Shaping a minibinder against a peptidase A2 domain

A tryptophan on a short helix is the landmark of this site, with a loop asparagine beside it and a stretch of charged side chains nearby. The target is a peptidase A2 domain-containing protein from a Chloroflexota bacterium, possibly just one domain of it, and the binder has 67 residues. Every structure and binding effect described here is computed, not measured.

Target sequence: MATSEACWYSHCAFSSSSSPFVKVVHGWLANVSATVGDLAPFVEVTVRIDGHTERFDFLIDSGSDTSILMPVDAERLLGDQLFALDFERGEQSVRLDGLGASAFRILPISASLILEDDAQSPLTIGTQLWVADPEPAGNWNKPSLFGRDAIRPGDFELSYSKETVTLIRPDEE

Starting binder: RMLDYIIFSILFDAAASGSFSDEEVKALNSKTLREFLRYLRENVPDIDDVTPEEVIELFRKFLEERQ

Folding the sequences together gives this model.
């Protein structure tokens, strides 16, 4: 009795005054290709490996449970090493792309995903990034994916009427 | 901003529309696409200003130069 009502009351009090600071990351809508479709939501992601960094535009894809660096971006980050990876040992990823499904292997990569909030403060996403097999030619015309694993520590808002794309994350300072 | 994968979407659309010869369609493979990306980065500083038609002509020029 007391414990459950106290929990509910505490939640109300918590949400009213010591407002959690949130970090707000702004994306954008783009019309990029028939494959991706019109007004697709994107966010800029800095990917860091061992002090090397590159900036990429990721499609925000709540239909994907994983975040995937596609070959055109992976080549820029990894160079020759992309083609040395043994994708036969990778996991299978299946994507729906209009008229059917495509399947390709993915491998985990040890990298950090870093966003910038609207105050230009860095925000590191603690999720596993995967790299897609470059051998299928059809993987080269697809954007890298910012999946549910990267989204779910916070909220994703897409508003066509306001023309806004927003990732909202608790400030963990 | 011309995103790198949009370049390849343009090429694949050209192939699907029948605009490419059989040799050009065969060139849409991972090795060649990687080499084309590097060609663009080295030779086309203003890629954001190019049209889809110009992307296709750059690809054809790239293939001709490889012989």

The starting binder, our initial lead, presents its first and third helices. From the first, Tyr5, Phe8 and Phe12 gather around the target's Asn141. From the third, Ser30, Leu33 and Arg34 lie against the target's Trp140, while Arg34, Arg38 and Arg41 form salt bridges with the acidic patch of Glu75 and Asp80. Each variant is made from the current lead and compared with it. Replacements are always in the binder, and the residues they contact are the target's.

The first variant changes leucine 28 to tyrosine, and predicted binding is weaker. This loop leucine only grazes Ala137, whereas the ring rests against it. However, the binder's Phe12 loses its own contact with Ala137, and its Arg34 lets go of Glu75, so the larger side chain may be displacing useful neighbours.

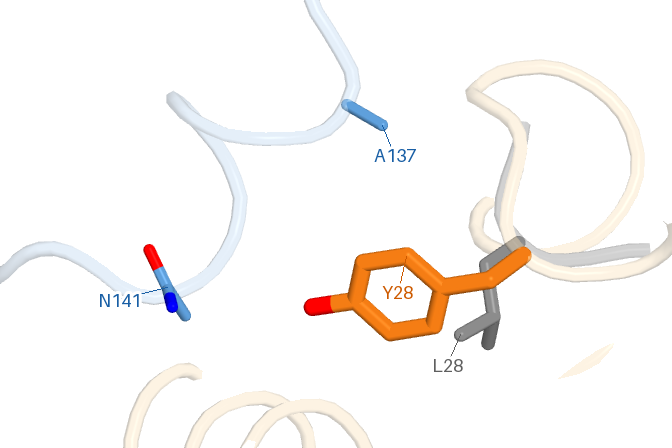
Leucine 28 to tyrosine near Ala137 and Asn141, with the old side chain gray, the new one orange and target residues blue. These views use one predicted model apiece and draw its polar contacts as dashes; a bond that most other predictions lack is treated as absent in the text.

With arginine 34 to tyrosine and arginine 41 to glycine, the modelled interface deteriorates. Tyr34 still lies against Glu75, Phe83 and Trp140, but offers hydrogen bonds to Asp80 in place of salt bridges. Gly41 has no side chain to reach Glu75. Removing positive charge opposite an acidic patch is a plausible cause, though the two effects cannot be separated.

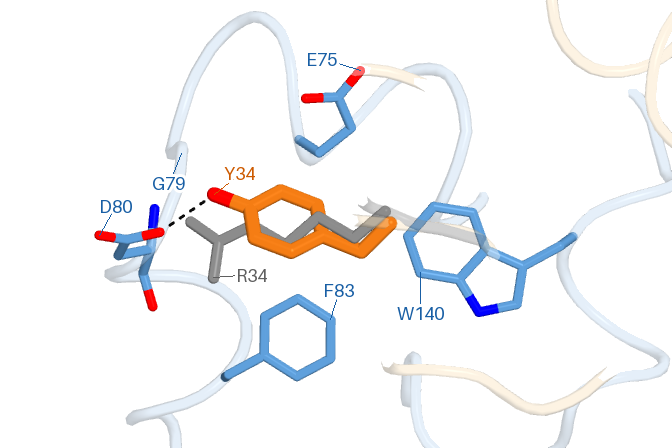
Arginine 34 to tyrosine, with the target's Glu75, Asp80, Phe83 and Trp140.

Phenylalanine 8 to arginine, together with arginine 41 to tyrosine, makes predicted binding much weaker. The binder can no longer be placed reliably, so there are no new contacts to read. Phe8 normally sits against Val72, Trp140 and Asn141, probably a poor home for a charge, and tyrosine cannot supply the salt bridge from position 41 to Glu75.

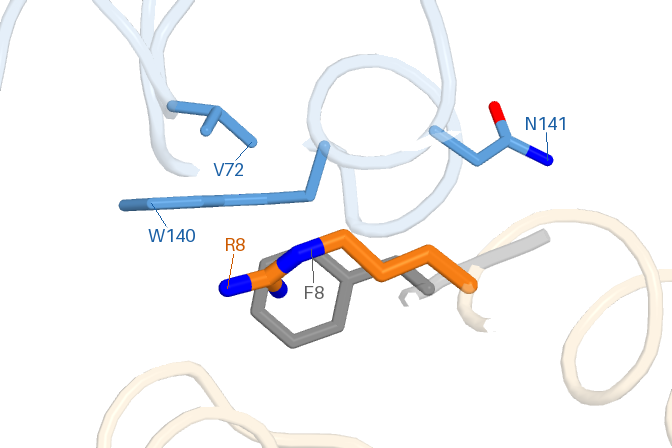
Phenylalanine 8 to arginine, with the target's Val72, Trp140 and Asn141.

Combining phenylalanine 12 to histidine with arginine 34 to tyrosine makes the modelled interface deteriorate sharply. The smaller, more polar His12 only brushes Ala137 and Asn141, which the phenyl ring covers, and Tyr34 again trades salt bridges for hydrogen bonds. The binder's Ser9 also loses the Asn141 backbone and its Leu33 leaves Trp140, suggesting that both helices loosen.

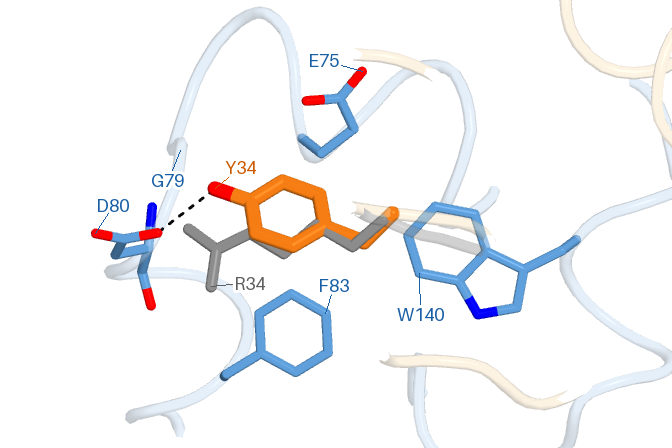
Arginine 34 to tyrosine beside the target's Glu75, Gly79, Asp80, Phe83 and Trp140.

Phenylalanine 8 to tyrosine, on its own, gives weaker predicted binding. The ring still touches Val72, Trp140 and Asn141, so the contacts do not explain the loss. Perhaps the added hydroxyl is partly buried without a hydrogen-bond partner.

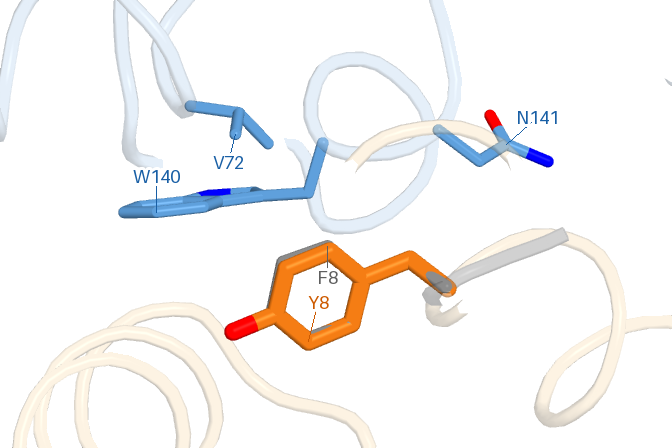
Phenylalanine 8 to tyrosine among the target's Val72, Trp140 and Asn141.

When phenylalanine 8 to methionine is paired with phenylalanine 12 to serine, the modelled interface is essentially unchanged. Met8 keeps Trp140 and Asn141 but not Val72, while Ser12 exchanges packing for a hydrogen bond to Asn141. Neither ring seems indispensable in this combination, although a gain at one position could hide a loss at the other. The starting design remains the current lead.

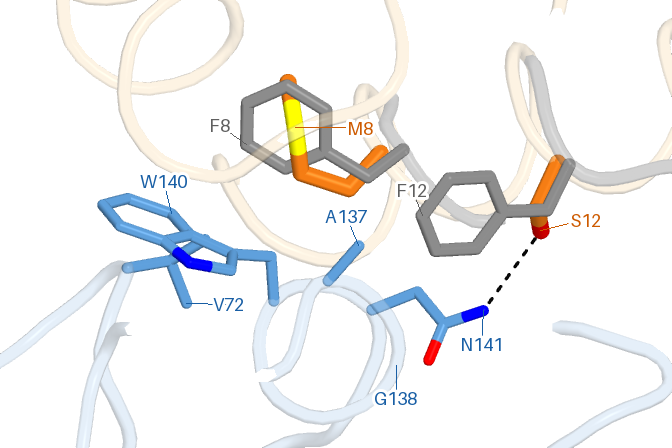
Phenylalanine 8 to methionine and phenylalanine 12 to serine, near the target's Val72, Ala137, Trp140 and Asn141.

At the amino terminus, arginine 1 to leucine weakens predicted binding. The arginine forms salt bridges with Glu44 and Asp57, whereas leucine finds no lasting partner. Even this terminal charge appears to contribute.

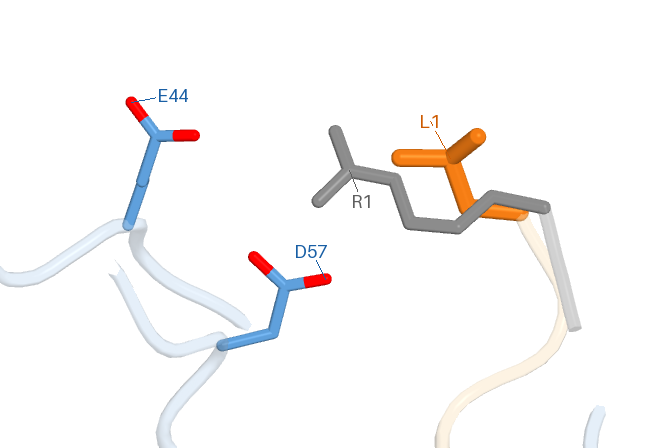
Arginine 1 to leucine, with the target's Glu44 and Asp57.

Changing serine 30 to glycine in the third helix improves the modelled interface. Serine rests against Glu135 and Trp140; glycine instead makes a backbone-to-backbone hydrogen bond with Glu135, probably because the chains can approach more closely. The binder's Lys31 now reaches Phe83 and its Leu37 meets Glu75, although the Arg34–Asp80 and Arg41–Glu75 salt bridges and Ser9's bond to the Asn141 backbone lapse. The Gly30 variant becomes the current lead.

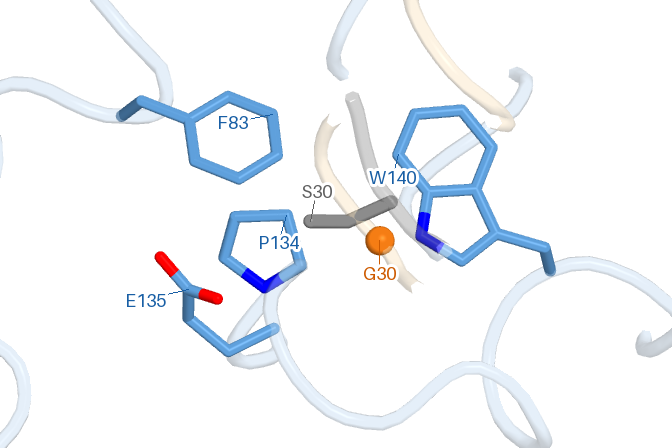
Serine 30 to glycine, with the target's Phe83, Pro134, Glu135 and Trp140.

The next variant carries leucine 3 to asparagine and arginine 38 to glutamine, and predicted binding is far weaker. Asn3 adds a hydrogen bond to Asp57, but neutral Gln38 scarcely reaches Glu75, where arginine pairs with both Glu75 and Asp80. Gly30 also loses its backbone bond. The missing charge is the natural suspect, even though neighbouring binder arginines regain salt bridges, but neither replacement is tested alone.

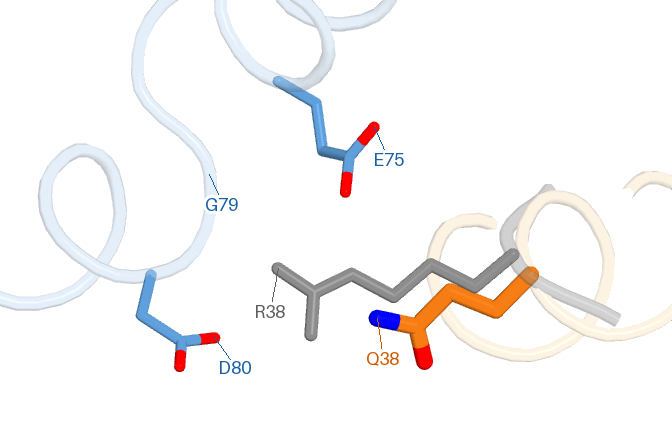
Arginine 38 to glutamine, with the target's Glu75, Gly79 and Asp80.

Aspartate 4 to methionine causes a large deterioration in the modelled interface. Both side chains touch Val72, and the binder's Leu37 now loses that contact, which hardly explains so large an effect. The aspartate pairs with Arg76 in the starting model, so its charge may matter, or methionine may simply crowd this spot.

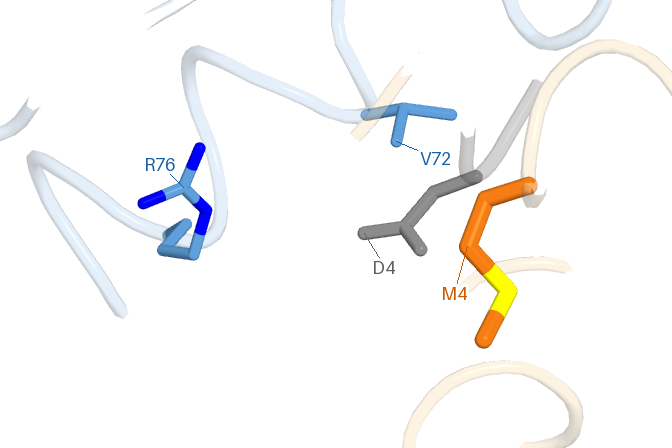
Aspartate 4 to methionine, with the target's Val72 and Arg76.

With tyrosine 5 to threonine and phenylalanine 12 to asparagine, predicted binding becomes much weaker. Thr5 retains Asn141 and Lys142 but falls short of Pro143, and Asn12 only skims Ala137, Gly138 and Asn141. The first helix probably gives up too much packing around this loop, despite new contacts from the binder's Met2 to Phe42 and Asp57.

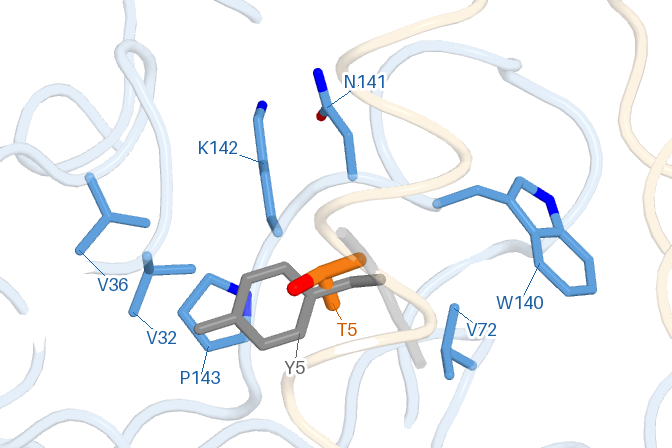
Tyrosine 5 to threonine, with target residues including Asn141, Lys142 and Pro143.

Tyrosine 5 to leucine plus arginine 34 to leucine leaves predicted binding about the same. Leu5 preserves the packing from Asn141 to Pro143 and adds Val32, while the binder's Met2 picks up Trp28, Val32 and Phe42. Leu34 keeps Glu75, Phe83 and Trp140, without the salt bridge. New nonpolar contacts may offset that loss and the loss of Gly30's backbone bond. The pair is not carried forward.

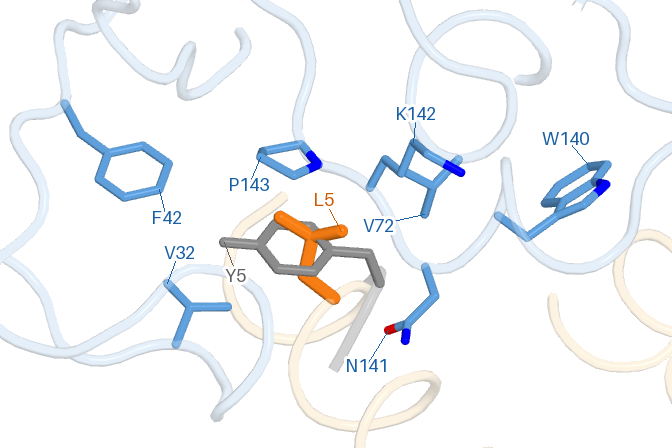
Tyrosine 5 to leucine, with target residues including Val32, Phe42, Asn141 and Pro143.

Leucine 28 to glutamate with arginine 34 to valine makes the modelled interface deteriorate badly. Glu28 finds no stable partner, and the short Val34 loses both Phe83 and the salt bridge to Glu75. The binder's Leu33 also comes away from Ala137 and Trp140. Position 34 may need more reach than valine has, though a new carboxylate facing an acidic target could also hurt.

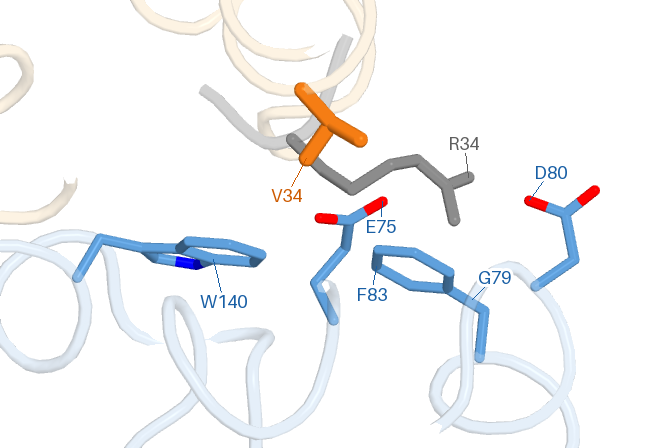
Arginine 34 to valine, with the target's Glu75, Asp80, Phe83 and Trp140.

For serine 9 to aspartate together with lysine 31 to arginine, predicted binding is stronger. Ser9 hydrogen bonds only to Asn141, whereas Asp9 also bonds to Ser33 and Thr35, linking two target loops. Arg31 keeps the lysine's contact with Phe83 and adds a salt bridge to Glu135. Both suit their surroundings, a carboxylate among hydrogen-bond donors and a guanidinium beside an acid, so the credit cannot be divided. Both join Gly30 in the current lead.

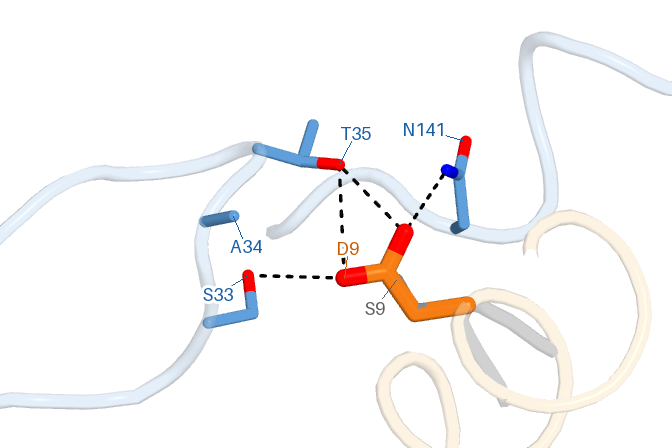
Serine 9 to aspartate, with the target's Ser33, Ala34, Thr35 and Asn141.

After phenylalanine 8 to leucine and aspartate 9 to glutamate, the modelled interface deteriorates. Leu8 holds Trp140 but loses Val72 and Asn141. Glu9 bonds to Thr35, including its backbone, but leaves Ser33 and Asn141. Neither position now touches the asparagine, which may be the problem; the extra methylene at 9 seems to carry the carboxylate out of position.

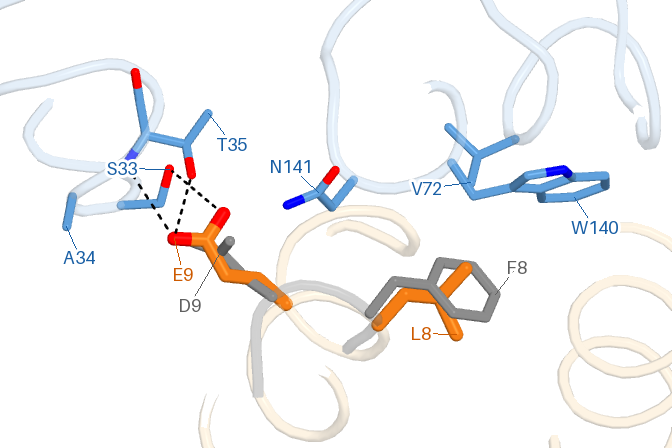
Aspartate 9 to glutamate and phenylalanine 8 to leucine, with the target's Ser33, Thr35, Val72, Trp140 and Asn141.

Phenylalanine 12 to valine, made alongside arginine 31 to asparagine, greatly weakens predicted binding. Val12 touches Asn141 but no longer Ala137. Asn31 stays on Phe83 but cannot form the salt bridge with Glu135, and the binder's Arg34 loses its bridge to Glu75. Either replacement, or both, could be responsible.

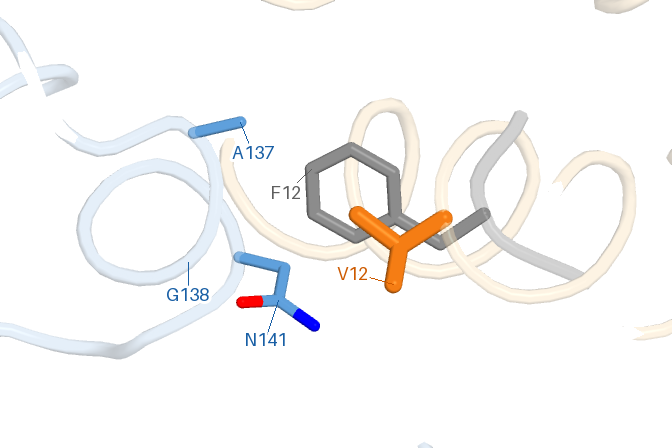
Phenylalanine 12 to valine, with the target's Ala137, Gly138 and Asn141.

With arginine 34 to histidine alone, predicted binding is weaker. Histidine keeps the packing against Glu75, Phe83 and Trp140, and has a hydrogen bond to Asp80 in place of the salt bridge to Glu75. Since the packing partners are the same, this suggests that arginine's charge or flexibility is worth something here.

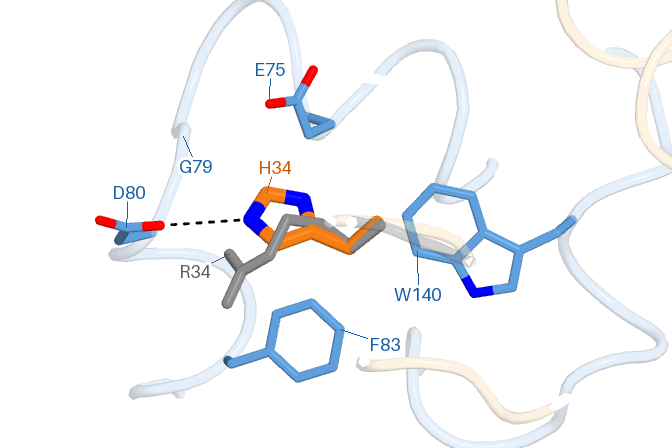
Arginine 34 to histidine, with the target's Glu75, Asp80, Phe83 and Trp140.

On changing leucine 37 to methionine, the modelled interface deteriorates. Methionine retains Val72 and Glu75 and extends to Arg76, while the binder's Leu3 slips off Val32. The contacts offer no clear reason, although a more flexible side chain can cost more to hold in place.

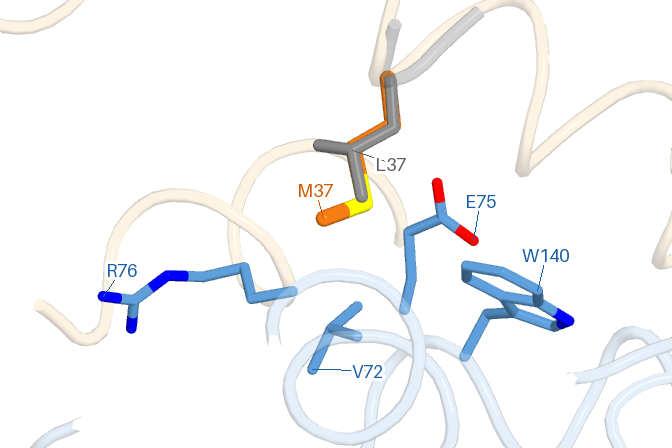
Leucine 37 to methionine, with the target's Val72, Glu75, Arg76 and Trp140.

Phenylalanine 8 to isoleucine makes predicted binding stronger. Ile8 gives up Val72 but keeps Trp140 and Asn141. Around it, the binder's Leu37 reaches Trp140, Asp9 settles against Ser33 and Arg41 regains Glu75, while Gly30's backbone bond and the contacts of Leu3 with Val32 and Tyr5 with Val36 disappear. A compact side chain may let the helices reseat around the tryptophan. Leucine at 8 also admits Leu37, but in that variant, with Glu9, neither 8 nor 9 contacts Asn141. Ile8 is kept.

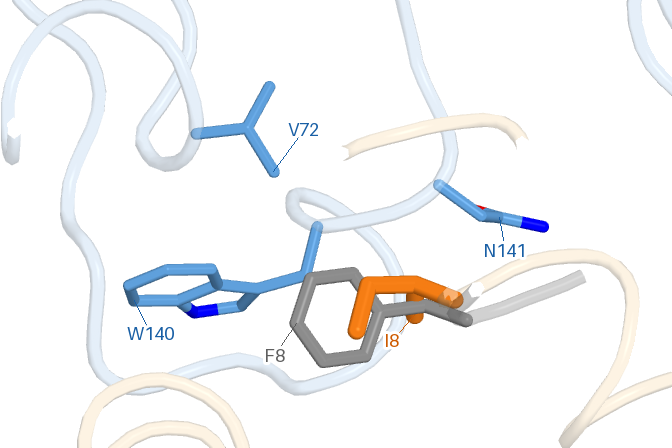
Phenylalanine 8 to isoleucine, with the target's Val72, Trp140 and Asn141.

This is the best design of the run, carrying Ile8, Asp9, Gly30 and Arg31. Its modelled interface is much improved over the start and is predicted with confidence.

Final binder: RMLDYIIIDILFDAAASGSFSDEEVKALNGRTLREFLRYLRENVPDIDDVTPEEVIELFRKFLEERQ

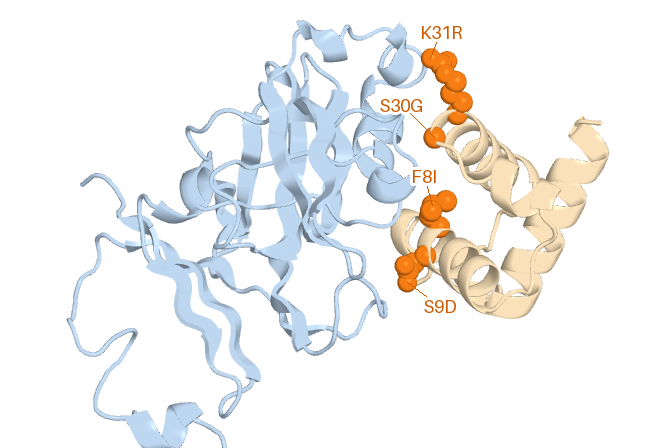
The final complex, with the target pale blue, the binder pale orange and side chains that differ from the start as orange spheres.

For this target, the predictions favor nonpolar packing around Trp140 and Asn141, bordered by well-placed charges. On the binder's first helix, that means a compact hydrophobe such as isoleucine at 8, aspartate at 9 to link Thr35 and Asn141, and tyrosine, or possibly leucine, at 5 to reach Pro143. Phenylalanine is the safest choice at 12, although serine is tolerated alongside Met8. Aspartate suits position 4, near Val72 and Arg76, and arginine suits position 1, opposite Asp57.

On the third helix, they favor glycine at 30, leucines at 33 and 37 against Trp140, and arginines at 31, 34, 38 and 41 facing the target's Glu135, Glu75 and Asp80, with 31 and 34 also covering Phe83. They disfavor tyrosine at 8 or 28, methionine at 4 or 37, leucine at 1 and histidine at 34. Evidence from paired replacements, which is less certain, also argues against a charge at 8, glutamate at 9, short side chains at 5 or 34, and removing positive charge opposite the acidic patch without compensating packing.